# Minibinder design against a Holdemanella single-stranded DNA-binding protein

The target is a single-stranded DNA-binding protein from Holdemanella, possibly one domain of it. The site spans β-strands rich in aromatic residues, nearby loops and a helical region toward the C-terminus. The binder has 85 residues and meets the site mainly through its second and third helices and the long loop between them. All structures and binding outcomes here are computer predictions, not measurements.

Target sequence: MLNTVAISGVLGYPLELKKDKNGKTYIRSSVSVSRNYKGEDGYYLKDYIGFVAMGQNAEYLAKYAQKGDRIEIKGRMQSYAQTFWEYYEEDCFPKKREKKIYKAEILVEDVEVVSKAERKNTEDGSTATHKYTEEELKEKLEAYRATKETNPDLVF

Starting binder: GLSFEANMDEVKTPADRRRLSRRFVRFMQENQRKLLNYFFGPLDGPPYPGPGSPATPEEREEIDRPINELFDEMFDAFSEKFRRH

Folding the sequences together gives this model.
């Protein structure tokens, strides 16, 4: 069914090419899209729109784009849900209830760098190029879980 | 940190129970939020890709489920001790 998005915007964050568990490359980032009117301070109002690019589109962005460049995206809107616990106190006892929220982002189908920001000579960019793989995801989660398990019993 | 400490001998009144319960739920909420933000970005801010952000809905579930299970286990452990006191 009909689901099409086309935008032009400025990349708001550094791009990090990552791989999923199947070895497919992806980038998740966002663009800043100016509205066609100004706020009271004289600056154009902006929308910040998230996107995910996969495969060749991700590799193109990693090779040819960086923060500050203008890109044009054709894609589709997709949503995803995040489920978590809301904790609260009631009648002197801890309670919890399930919460679910929906977020939306653009799944990139086509992307092009339209205009390049003026580039500086590289200072140390190693902090901005951290790669994140499925193995790093598992390691981070296990490290976080192990920290919790060094205190598995709540001290009473 | 992820350490929660309570001296149950100091919990004598309903006000003590309420205070401890509020401390615990705040601890749970804050730590769950930090971990979820790491993997999924903030709930109510501009879109920001966290360093742990997964690529696909299936990978989100693979991360989301163990996180929820961990906090569920912590909640159950505290609730069991609290009810027995």
């Amino acid at each position: 069914m009909l689901n099409t998005v086309a935008i032009s915007g400025v990349l708001g964050y550094p791009l990090e090419l990552k791989k999923d568990k199947n070895g497919k490359t992806y980038i998740r980032s966002s663009v800043s899209v100016s509205r066609n009117y100004k706020g009271e301070d004289g600056y154009y109002l902006k929308d910040y729109i998230g996107f995910v690019a996969m495969g060749q589109n991700a590799e193109y962005l990693a090779k040819y784009a960086q923060k500050g460049d203008r890109i044009e995206i054709k894609g589709r809107m997709q949503s995803y849900a995040q489920t978590f616990w809301e904790y609260y106190e009631e009648d002197c006892f801890p309670k919890k209830r399930e919460k679910k929220i929906y977020k939306a982002e653009i799944l990139v189908e086509d992307v092009e760098v339209v205009s390049k920001a003026e580039r500086k000579n590289t200072e140390d960019g190693s902090t901005a190029t951290h790669k994140y793989t499925e193995e790093e995801l598992k390691e981070k989660l296990e490290a976080y879980r192990a920290t919790k398990e060094t205190n598995p019993d709540l001290v009473f | 940190g992820l350490s929660f400490e309570a001296n149950m001998d100091e919990v004598k009144t309903p006000a003590d129970r309420r205070r401890l319960s509020r401390r615990f739920v705040r601890f749970m909420q804050e730590n769950q939020r930090k971990l979820l933000n790491y993997f999924f970005g903030p709930l109510d801010g501009p879109p920001y890709p966290g360093p742990g952000s997964p690529a696909t809905p299936e990978e989100r579930e693979e991360i989301d489920r163990p996180i929820n299970e961990l906090f569920d286990e912590m909640f159950d452990a505290f609730s069991e001790k609290f009810r027995r006191h």

Each design mutates the template, the best binder so far, and is compared with it.

1. Proline 51 to lysine, in the binder's long loop, is predicted to improve binding. Both residues hydrogen-bond through their backbone to the target's Lys18, so the contacts do not explain the gain. This design becomes the template.

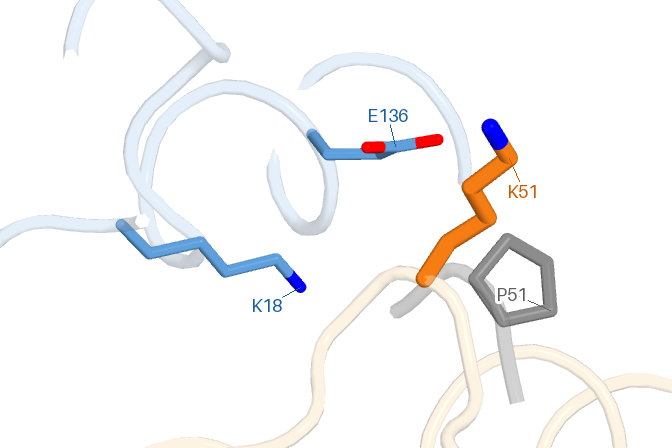
Proline 51 to lysine near the target's Lys18 and Glu136, with the old side chain gray, the new one orange and target residues blue. Each close-up shows one of several predicted models, with close polar atoms joined by dashes; the discussion ignores those that don't recur across predictions.

2. Phenylalanine 39 to tyrosine, in helix 2, leaves computed binding about level. Phenylalanine lies against the target's Thr133, Glu136, Leu137 and Lys140, whereas tyrosine rests on Leu141 in a shifted pose. The added hydroxyl seems to be accommodated without benefit, and the template stays.

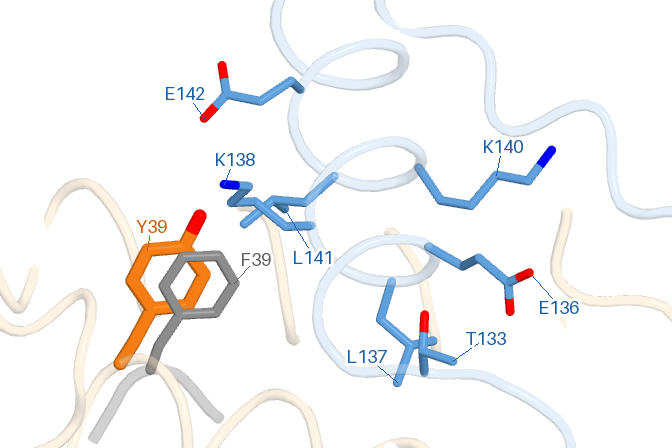
Phenylalanine 39 to tyrosine, with target residues including Leu137, Lys140 and Leu141.

3. With tyrosine 48 to arginine in the loop and phenylalanine 75 to leucine in helix 3, computed binding goes down. Arg48 only grazes the target's Tyr13, which the tyrosine packed against. Leu75 keeps the target's Pro94 and Lys96 but loses Tyr87 and Lys95, perhaps because it is smaller than the ring it replaces. Either mutation could be responsible, and neither is kept.

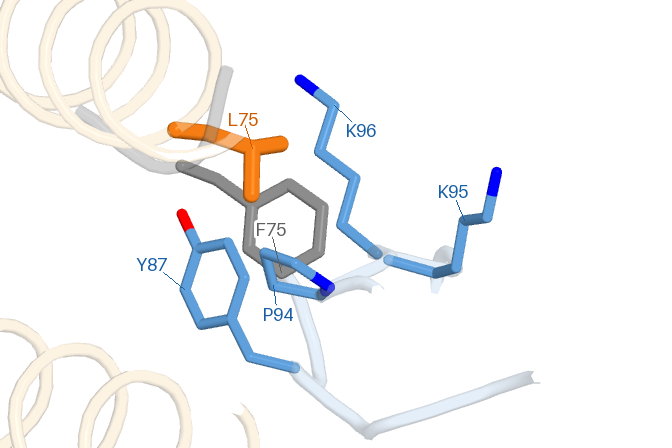
Phenylalanine 75 to leucine, with the target's Tyr87, Pro94, Lys95 and Lys96.

4. Glutamine 29 to histidine in helix 2, together with aspartate 72 to proline in helix 3, is predicted to impair binding. His29 gives up hydrogen bonds to the backbone of the target's Trp85 and Tyr87. Pro72 still touches that tryptophan, but loses a hydrogen bond to it and the salt bridge to the target's Lys96. The pose shifts, possibly because proline distorts the helix. Both are dropped.

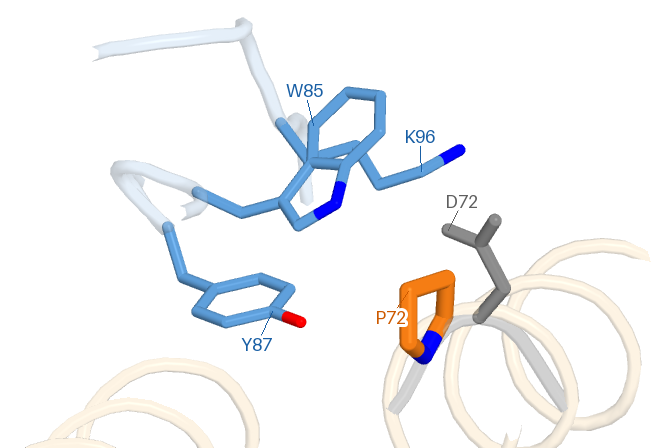
Aspartate 72 to proline, with the target's Trp85, Tyr87 and Lys96.

5. Arginine 60 to glutamate and phenylalanine 78 to valine, both in helix 3, make predicted binding far weaker. Arg60 packs against the target's Tyr80 despite lying near the like-charged Arg28, while Glu60 finds no lasting partner. Val78 loses the target's Pro94, and the pose moves. Lost packing from the shorter side chains may outweigh any relief of repulsion. The template is unchanged.

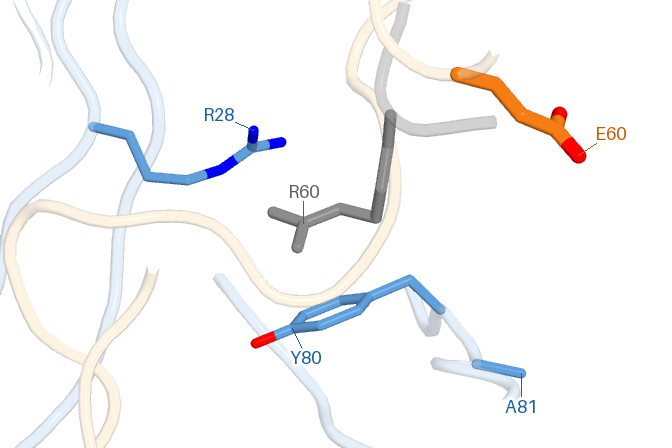
Arginine 60 to glutamate, with the target's Arg28, Tyr80 and Ala81.

6. Computed binding goes up with proline 57 to isoleucine and proline 66 to glutamate, both in helix 3. Ile57 packs against the target's Gln78 and Tyr80, where proline hardly reached, and position 66 moves from the target's Leu137 to Leu141. The binder's Asp64 and Asn68 also gain hydrogen bonds to the target's Thr83 and Trp85, respectively. Removing prolines may let the helix settle along this strand. The pair enters the template.

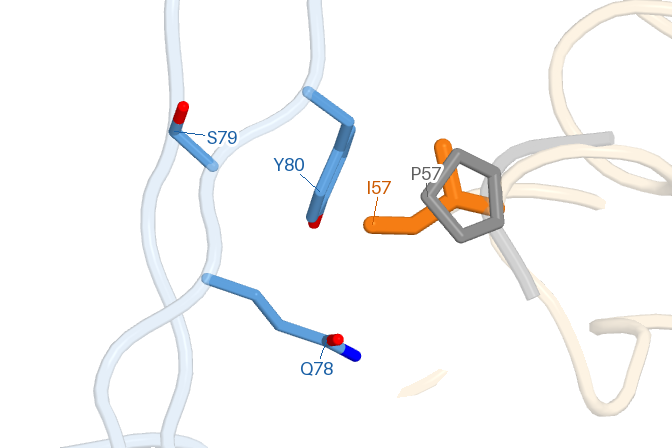
Proline 57 to isoleucine, with the target's Gln78, Ser79 and Tyr80.

7. Lysine 51 to proline and glutamate 66 to proline restore two starting residues and are predicted to diminish binding. The backbone bond to the target's Lys18 survives, but Pro66 scarcely meets its Leu141. The binder also loses Asp64's packing on Thr83 and Asn68's bond to Trp85. Since Ile57 is still present, it apparently cannot sustain those contacts alone. The template keeps Lys51 and Glu66.

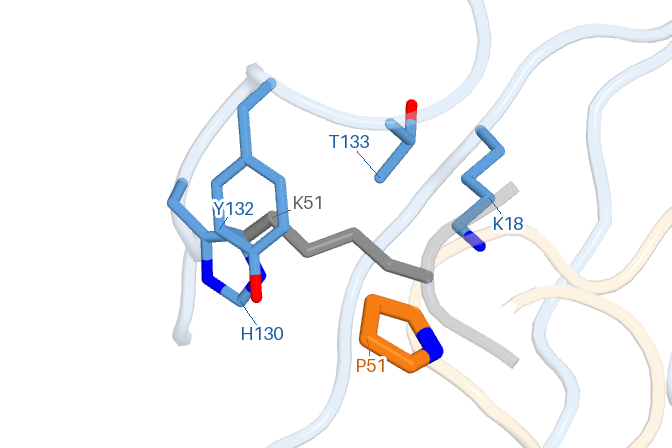
Lysine 51 to proline, with the target's Lys18, His130, Tyr132 and Thr133.

8. Glutamine 29 to threonine makes little difference to predicted binding and is not adopted. The shorter side chain loses both packing and a hydrogen bond with the target's Tyr87. These contacts therefore seem dispensable, which points toward Pro72 as the likelier problem in design 4.

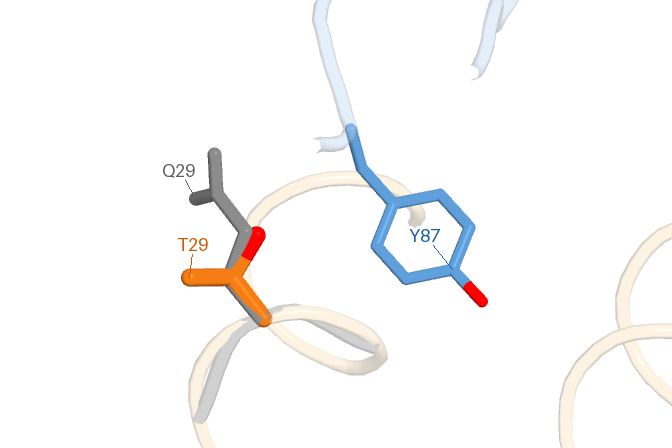
Glutamine 29 to threonine, with the target's Tyr87.

9. Phenylalanine 27 to leucine in helix 2 and tyrosine 48 to glutamate in the loop are predicted to boost binding. Neither residue at 27 holds a steady contact with the target, and Glu48 lies against the target's Tyr13 as the tyrosine did. The binder's Phe4 newly reaches the target's Phe156, but the contacts offer no clear explanation. Both mutations join the template.

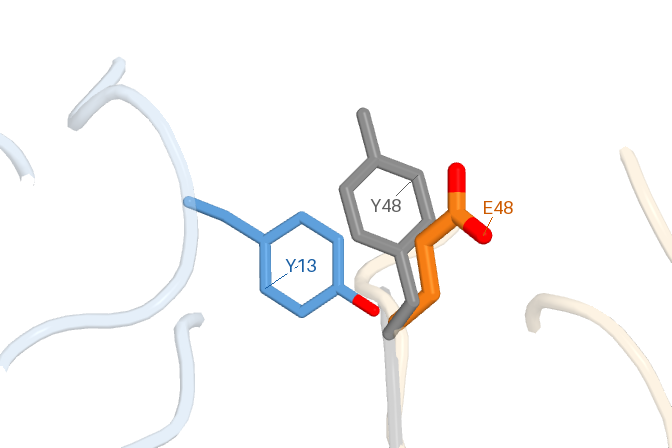
Tyrosine 48 to glutamate, with the target's Tyr13.

10. Valine 25 to isoleucine, in helix 2, holds computed binding roughly steady. Isoleucine keeps the target's Tyr87, Tyr88 and Pro94 and adds Glu89, while the binder's Ile67 loses the target's Leu141. The patch seems to accept either branched side chain, and valine stays.

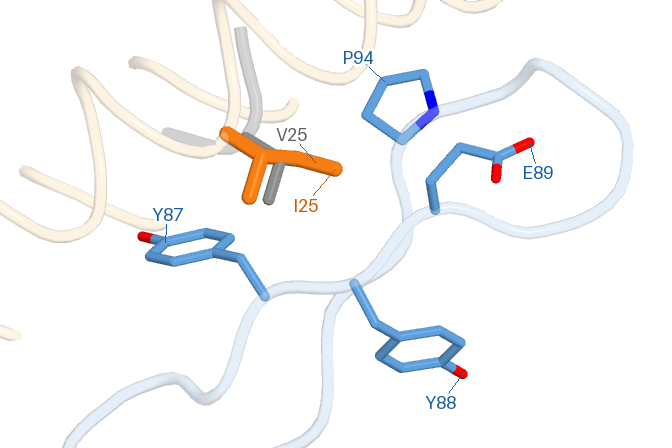
Valine 25 to isoleucine, with the target's Tyr87, Tyr88, Glu89 and Pro94.

11. Predicted binding is weaker with arginine 17 to alanine in helix 2 and proline 54 to glycine in the loop. Alanine is too short to match the arginine's packing on the target's Cys92 and Phe93. Gly54 adds a backbone bond to the target's Tyr26, but the binder's Ser53 loses its own. Reduced packing or a floppier loop could account for the decline, and the pair is discarded.

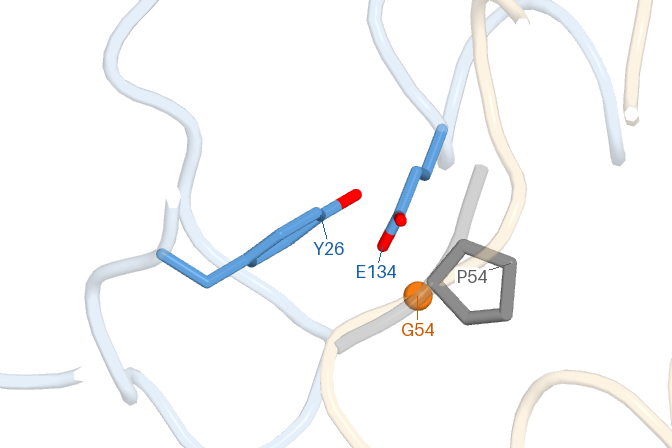
Proline 54 to glycine, with the target's Tyr26 and Glu134.

12. Glutamate 30 to aspartate, in helix 2, has essentially no effect on predicted binding. The charge is conserved and neither residue engages the target consistently. The template stands.

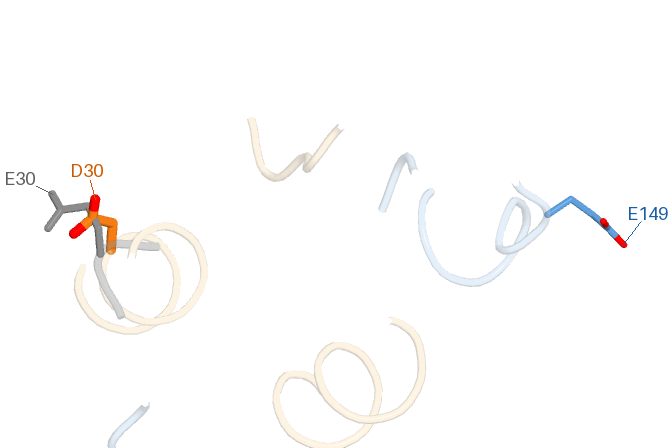
Glutamate 30 to aspartate, with the target's Glu149.

13. After asparagine 7 to lysine in helix 1 and proline 14 to leucine in helix 2, computed binding is much the same. Position 7 stays out of steady contact, and either residue at 14 just brushes the target's Cys92. Both appear peripheral, and neither mutation is carried forward.

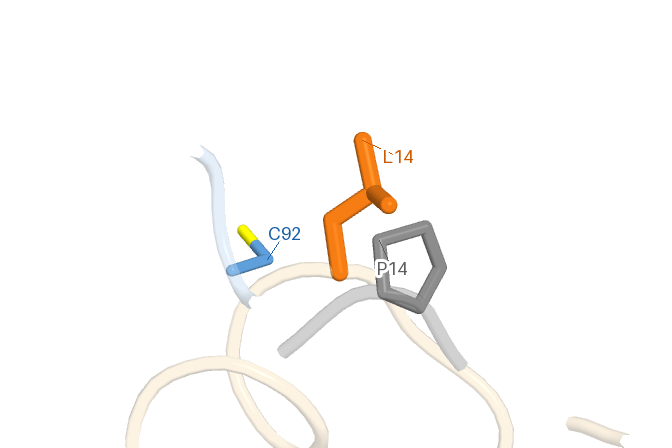
Proline 14 to leucine, with the target's Cys92.

14. Glutamate 59 to arginine, in helix 3, is predicted to impair binding. Glutamate makes only glancing contact with the target's Lys21, whereas arginine forms a salt bridge with its Glu134. The new contact does not explain the loss, though a positive charge may sit poorly near Lys21. Glu59 is retained.

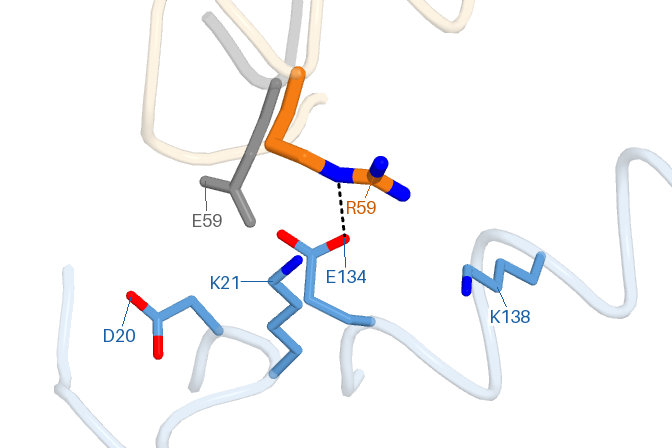
Glutamate 59 to arginine, with the target's Asp20, Lys21, Glu134 and Lys138.

15. Computed binding goes down with aspartate 64 to isoleucine, in helix 3. Isoleucine keeps the packing on the target's Gln82 and Thr83 and adds Tyr80, but cannot make aspartate's hydrogen bond to the Thr83 backbone. That bond seems worth more than the added nonpolar surface, and Asp64 stays.

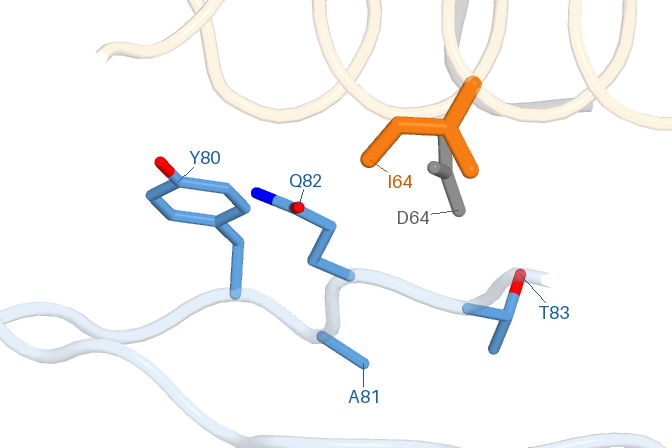
Aspartate 64 to isoleucine, with the target's Tyr80, Ala81, Gln82 and Thr83.

16. Threonine 56 to leucine in the loop and lysine 81 to leucine in helix 3 are predicted to diminish binding. Position 56 remains marginal, and position 81 trades the target's Phe156 for Leu154. The binder's Pro54 and Ala55 lose their backbone bonds to the target's Arg28, although Ser53 gains a bond to it. A disturbed loop is one possible cause. Neither mutation is kept.

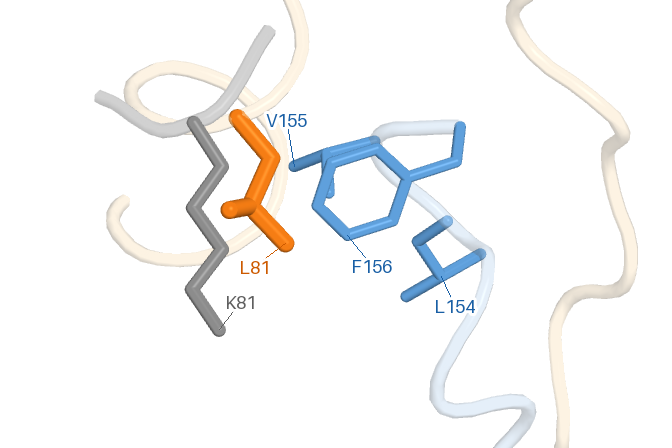
Lysine 81 to leucine, with the target's Leu154, Val155 and Phe156.

The best binder is design 9, which carries Leu27, Glu48, Lys51, Ile57 and Glu66. Its predicted binding is far stronger than that of the starting binder, and its interface is modelled with confidence.

Final binder: GLSFEANMDEVKTPADRRRLSRRFVRLMQENQRKLLNYFFGPLDGPPEPGKGSPATIEEREEIDREINELFDEMFDAFSEKFRRH

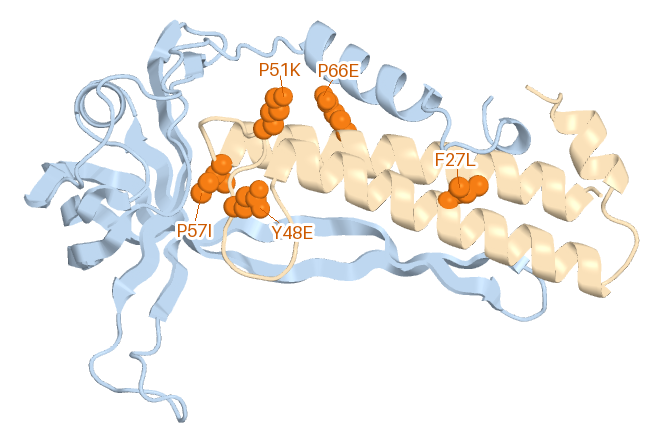
The final complex, with the target pale blue, the binder pale orange and side chains that differ from the start as orange spheres.

The predictions favor broad nonpolar coverage of the target's Tyr87 and Pro94, with a branched side chain at binder position 25 and aromatic rings at 75 and 78. Long side chains at 17 and 60 cover the target's Phe93 and Tyr80, respectively, and an aromatic at 39 meets the helix bearing Leu137 and Leu141. The evidence for 17, 60, 75 and 78 comes only from paired mutations.

Along helix 3, the predictions favor nonpolar Ile57 against the target's Tyr80, a hydrogen-bond acceptor at 64 for the Thr83 backbone, and an acid at 72 facing Lys96. In the loop they favor lysine over proline at 51 and preserved backbone bonds to the target's Lys18, Tyr26 and Arg28. Glu48 is favored in combination with Leu27, while positions 7, 14 and 30 tolerate the changes tried.

They argue against prolines at 66 and 72, smaller side chains at the main packing positions, arginine at 59, and trading the hydrogen bond at 64 for extra nonpolar contact.